# Side-chain replacements in a minibinder against a DUF1499 domain-containing protein

The target was a DUF1499 domain-containing protein from Gammaproteobacteria.

Target sequence: MPLLKLAGPRPKSLGVDDGQLARCPRAPKCVSSQATSRRHAIAPLPMRGSVQASMQRLVDLLLEWPEAELITEQPGYLHAEFTTSLLGFVDDVEFAPAPNENVIHVRSCSRLGYSDLGTNRSRVESIRDAYINTD

Starting binder sequence: PPPLSEEELKAEIERLSRAILREIESFPDEDAGIPLTHRDEDGVVITRFLTKRELRHIAAFIDANFAHPDFAPYLRPMYDLLRALYRAIRRRR

All structures and binding outcomes described here were predicted computationally, and none came from an assay.

## The binder's strands, second helix and adjoining loop

The first mutant carried R48L + H68M, with no net effect on predicted binding. In the binder's second strand, Arg48 had hydrogen-bonded to the backbone of target Met1, whereas Leu48 lay against target Leu3, so a nonpolar contact may have compensated for a polar one. In the binder's loop, Met68 met target Gly113 and Tyr114 as histidine had. The starting design remained the parent sequence.

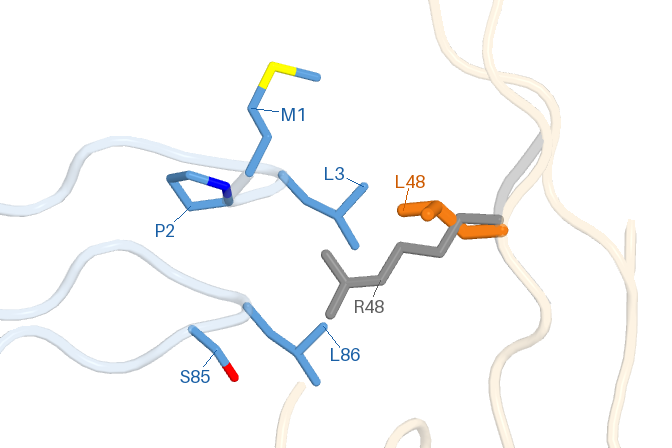
R48L near target Met1, Leu3 and Leu86, with the old side chain in gray, the new one in orange and target residues in blue. Here and below, any dashes link polar atoms that lie close in one sampled model; some don't hold up in repeat predictions, and the text doesn't count them.

Introducing A67L left the predicted affinity unchanged. Alanine and leucine alike only grazed target Tyr114, suggesting that this loop position offered little surface for a larger side chain to cover.

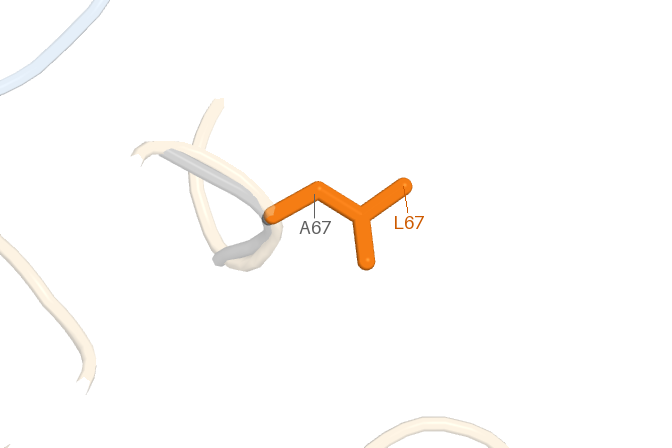
A67L, with no target residue close enough to be drawn.

No effect on affinity was expected from E54D. The shorter acid in the second helix still rested against target Leu86, although binder His57 lost contact with that residue and binder Asp40 with target Met1.

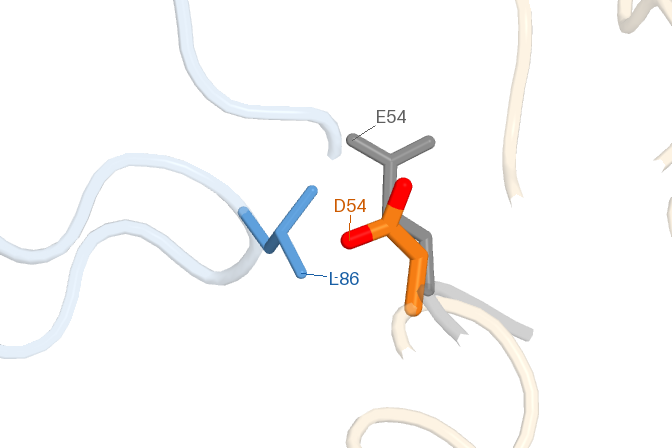
E54D beside target Leu86.

Relative to the parent sequence, the E54Y + L81K mutant was predicted to bind far worse. Binder Tyr54 stayed against target Leu86 and added a hydrogen bond to its backbone. In the binder's third helix, however, Leu81 had touched target Leu3 and Leu4, and Lys81 reached only Leu4. Placing a charge beside these leucines was probably costly, although neither replacement was examined alone.

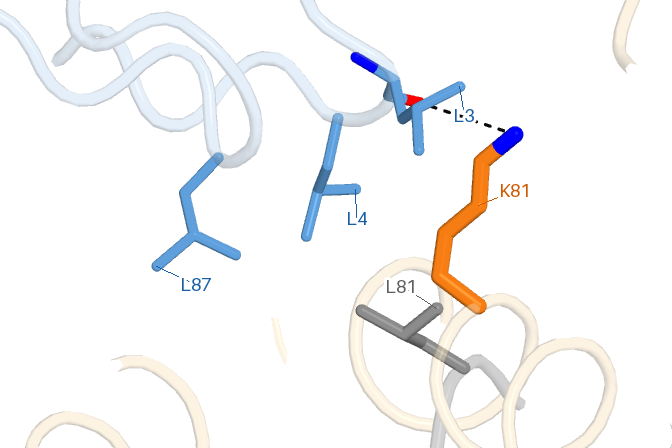
L81K with target Leu3, Leu4 and Leu87.

Changing the binder by F61Y had no net effect on modelled binding. This second-helix ring lay against target Leu87, Phe89 and Leu117 with or without the hydroxyl, while binder Phe71 lost its contact with target Phe89.

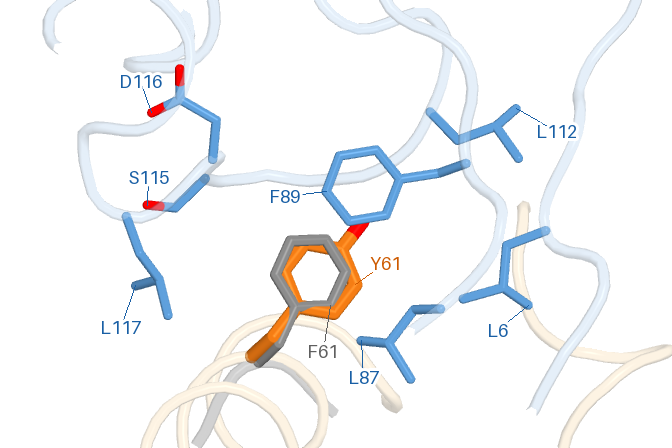
F61Y among target residues including Leu87, Phe89 and Leu117.

Introducing L36F into the first strand left the computed affinity about where it had been. Leucine had only brushed target Leu3, and phenylalanine settled against it. The contacts did not explain why this closer fit brought no advantage.

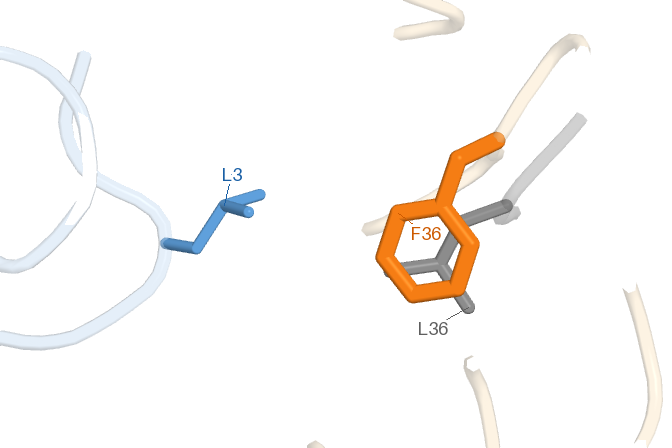
L36F beside target Leu3.

## The binder's third helix

The expected effect of P69V + Y74E on affinity was neutral. Binder Val69 lay against target Gly113 and Tyr114, where proline had scarcely reached Tyr114, and binder Glu74 kept the tyrosine's contact with target Leu6. Elsewhere, the salt bridge to target Lys5 passed from binder Glu41 to Asp42, and binder Ile58 parted from target Leu87. Gains and losses may have cancelled.

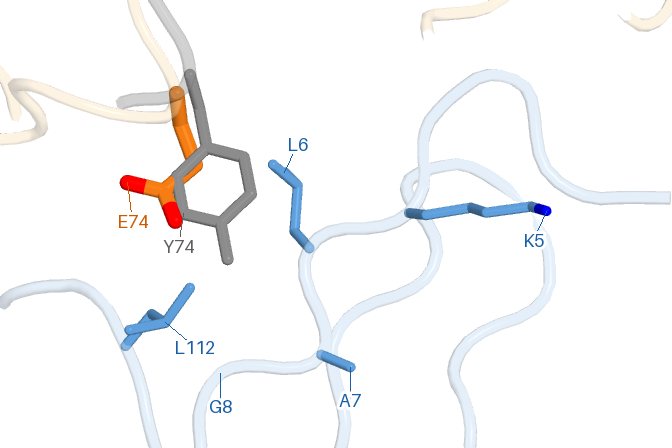
Y74E near target Leu6, Ala7, Gly8 and Leu112.

Compared with the parent sequence, the F71Y mutant was predicted to bind worse. Binder Phe71 had nestled among target Leu6, Phe89, Leu112 and Gly113. Tyrosine gained a hydrogen bond to the backbone of target Leu112 but no longer touched Leu6. In such nonpolar surroundings, the new bond may not have repaid the cost of stripping water from the hydroxyl.

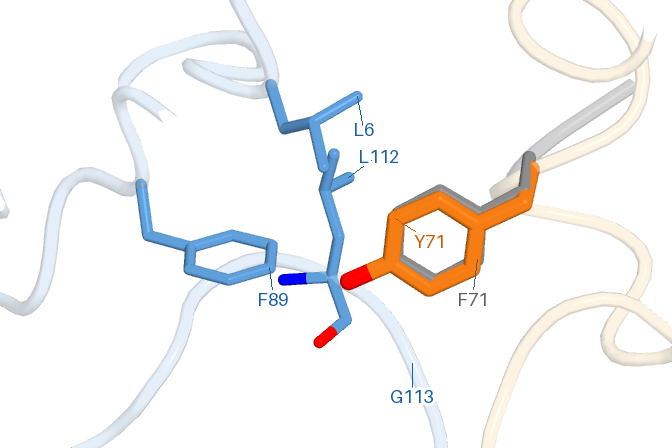
F71Y with target Leu6, Phe89, Leu112 and Gly113.

The replacement P77V produced no net change in computed binding. Valine made fuller contact with target Leu4, which proline had only skimmed, while binder Asp40 lost touch with target Met1. As at binder position 36, added nonpolar contact did not in itself suffice.

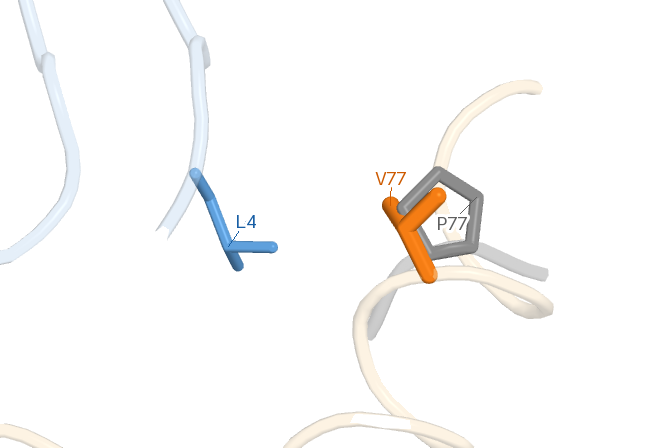
P77V beside target Leu4.

Introducing E54Y + Y74W decreased the predicted affinity. Binder Trp74 retained target Leu6, reached Ala7 and Leu112, and hydrogen-bonded to the backbone of target Lys5. Binder Tyr54 remained on target Leu86, but binder Ile58 lost target Leu87. The larger side chains may have disturbed neighbouring packing despite their new contacts. E54Y had now appeared in two unfavorable pairs, though its own share was unresolved, and the parent sequence was still the starting design.

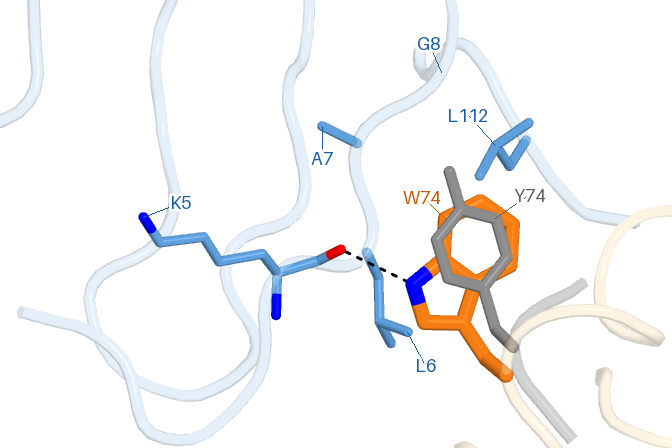
Y74W near target Lys5, Leu6, Ala7 and Leu112.

## The target's N-terminal segment and Tyr114 loop

The predicted effect of D40R + E41P on affinity was beneficial. Binder Asp40 and Glu41 had both touched target Met1, and Glu41 had formed a salt bridge with target Lys5. Binder Arg40 instead ran along target Leu3, Leu4 and Lys5 and hydrogen-bonded to the backbone of target Pro2, while binder Pro41 made no persistent contact. Binder Asp42 took over the salt bridge, and binder Ile46 came against target Leu3.

Arginine's long aliphatic stem and hydrogen-bonding tip plausibly suited this segment, despite the nearby positive charge of target Lys5. Proline may also have helped by shaping the binder's loop, so the credit belonged to the pair. This mutant became the parent sequence.

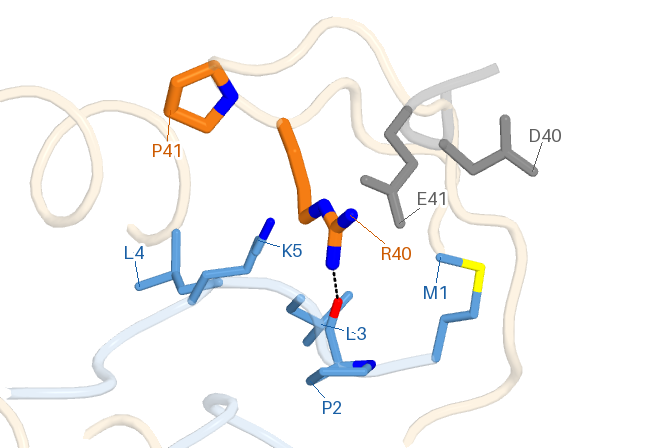
D40R + E41P along target Met1 to Lys5, with the old binder laid onto the new pose.

Next to the new parent sequence, the D42S + N65F mutant was modelled as binding worse. Binder Ser42 gave up the salt bridge with target Lys5, and binder Phe65 lost the hydrogen bonds that asparagine had made to the backbone of target Tyr114 and Ser115. Neither new residue held a lasting contact, and either loss could have contributed.

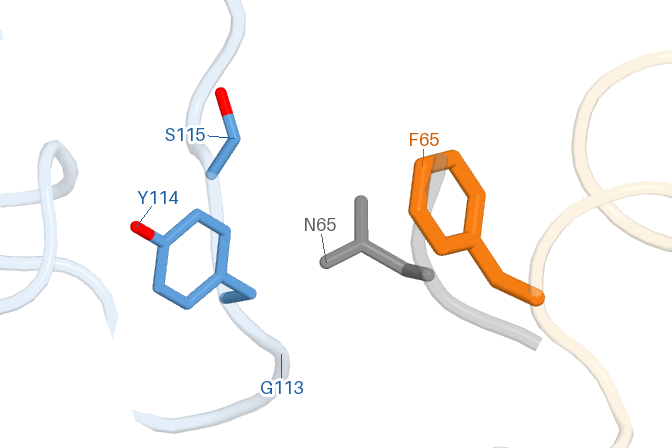
N65F near target Gly113, Tyr114 and Ser115.

When the binder was changed by L50V + L81A, a large impairment of predicted binding followed. Both leucines had rested on target Leu3, and neither smaller residue reached it. Binder Val50 merely grazed target Leu86, and binder Ala81 kept only target Leu4. Binder Arg40 also lost its hold on target Pro2, Leu3 and Leu4. The hydrophobic enclosure of target Leu3 therefore appeared important, although the two replacements could not be weighed separately.

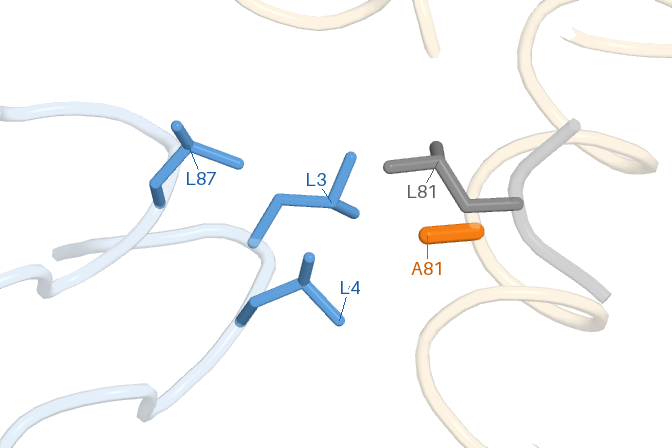
L81A with target Leu3, Leu4 and Leu87.

Introducing H68S left the modelled affinity unchanged, and it was not carried forward. Serine kept the contact with target Gly113 but not with Tyr114, while binder Tyr74 gained target Leu112. Since methionine had also been tolerated, this loop position seemed undemanding.

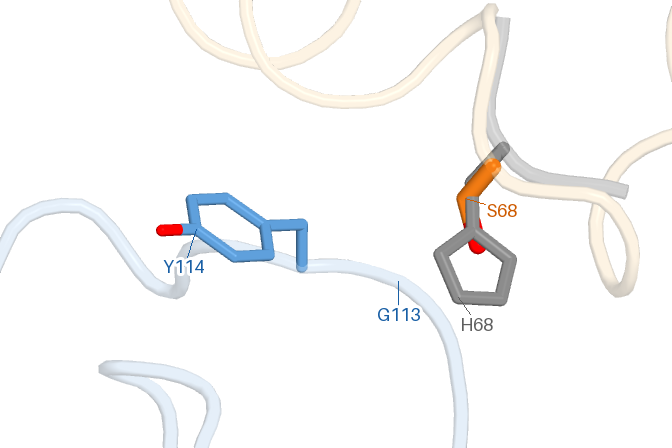
H68S beside target Gly113 and Tyr114.

## The surface around target Phe89

The expected effect of F61I on affinity was favorable. In the parent sequence at this stage, binder Phe61 touched target Leu87 and Phe89. Isoleucine kept target Phe89 and reached Asp116 and Leu117, while binder Ile62 took up the contact with target Leu87. The compact, branched side chain may have seated the helix better than either aromatic ring. F61I joined the parent sequence.

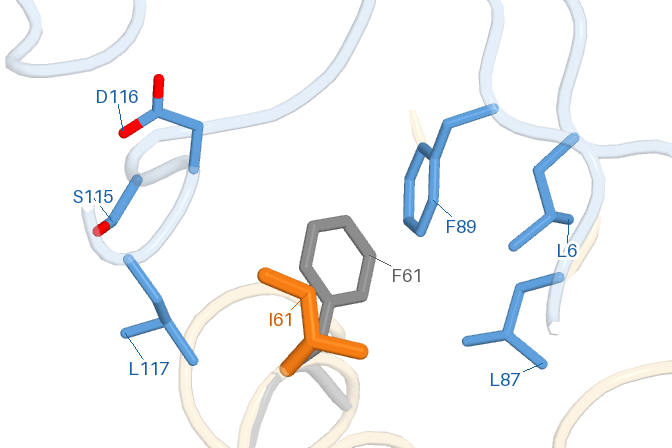
F61I among target residues including Leu87, Phe89, Asp116 and Leu117.

Against that parent sequence, the F71M mutant was predicted to bind better. Methionine retained target Phe89 and Leu112 but released Gly113, which binder Asn65 now touched, and binder Tyr74 gained a hydrogen bond to the backbone of target Gly8. Taken with F71Y, this suggested that a flexible nonpolar chain fitted the site better than a rigid ring, particularly one bearing a hydroxyl. F71M was carried forward.

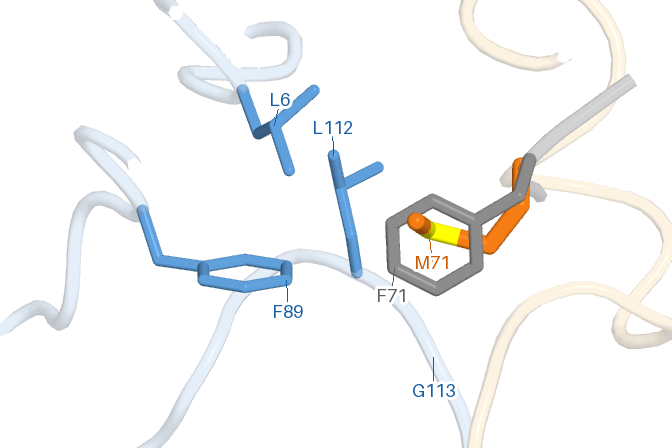
F71M with target Leu6, Phe89, Leu112 and Gly113.

Changing the binder by N65F alone greatly impaired computed binding. Phenylalanine lay against target Phe89, Gly113, Ser115 and Asp116, but could not reproduce asparagine's hydrogen bonds to the backbone of target Tyr114 and Ser115. Binder Ile61 also shifted from target Asp116 and Leu117 to Leu87. The small amide had probably both anchored the target loop and left room for binder Ile61, and it was retained.

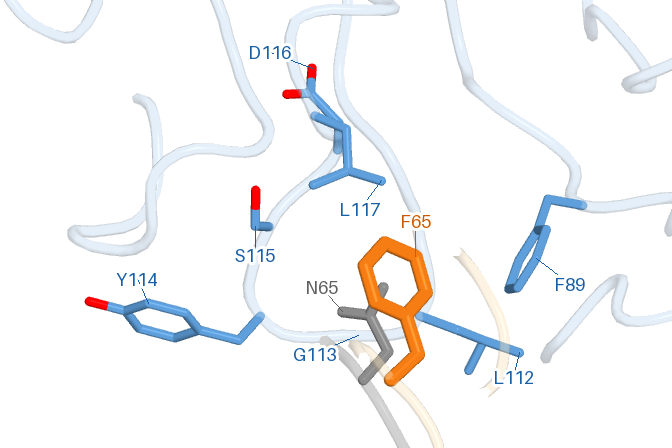
N65F with target Phe89 and the loop from Leu112 to Leu117.

## The interface as a whole

The highest-ranked mutant carried D40R + E41P + F61I + F71M. It was predicted to bind far better than the starting design, with a confidently modelled interface.

Final binder sequence: PPPLSEEELKAEIERLSRAILREIESFPDEDAGIPLTHRRPDGVVITRFLTKRELRHIAAIIDANFAHPDMAPYLRPMYDLLRALYRAIRRRR

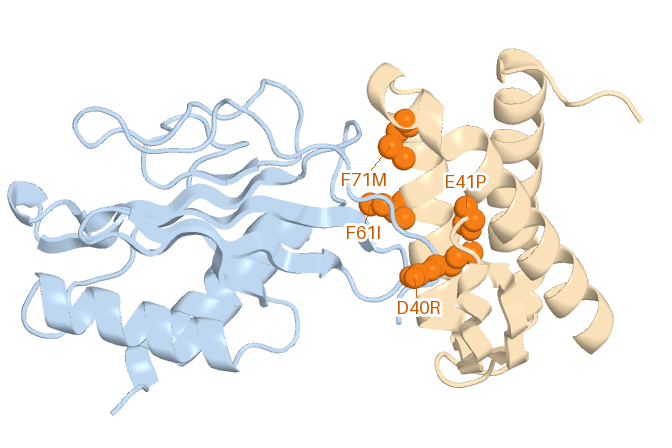
The whole final complex, with the target in pale blue, the binder in pale orange and side chains that differ from the start as orange spheres.

The predictions favored a binder that covered the target's nonpolar side chains while hydrogen-bonding to the backbone of its loops. Around target Leu3 and Leu4, this meant full-length aliphatic residues at binder positions 50 and 81, with Arg40 and Pro41 taken together. Around target Phe89, it meant branched, aliphatic Ile61 and flexible, nonpolar Met71 on the binder, with the small amide of binder Asn65 bonded to the backbone of target Tyr114 and Ser115. Binder Ile58 and Asp70 also contacted the target but were never varied, while the replacements at binder positions 36, 67, 68 and 77 made little difference.

The predictions disfavored phenylalanine at binder position 65 and tyrosine at 71. On the evidence of paired replacements only, they also argued against shortening binder Leu50 and Leu81 together, and against combining binder Tyr54 with either Lys81 or Trp74. Added bulk was a poor guide to predicted affinity, which appeared to depend more on matching each side chain to the shape and polarity of its site.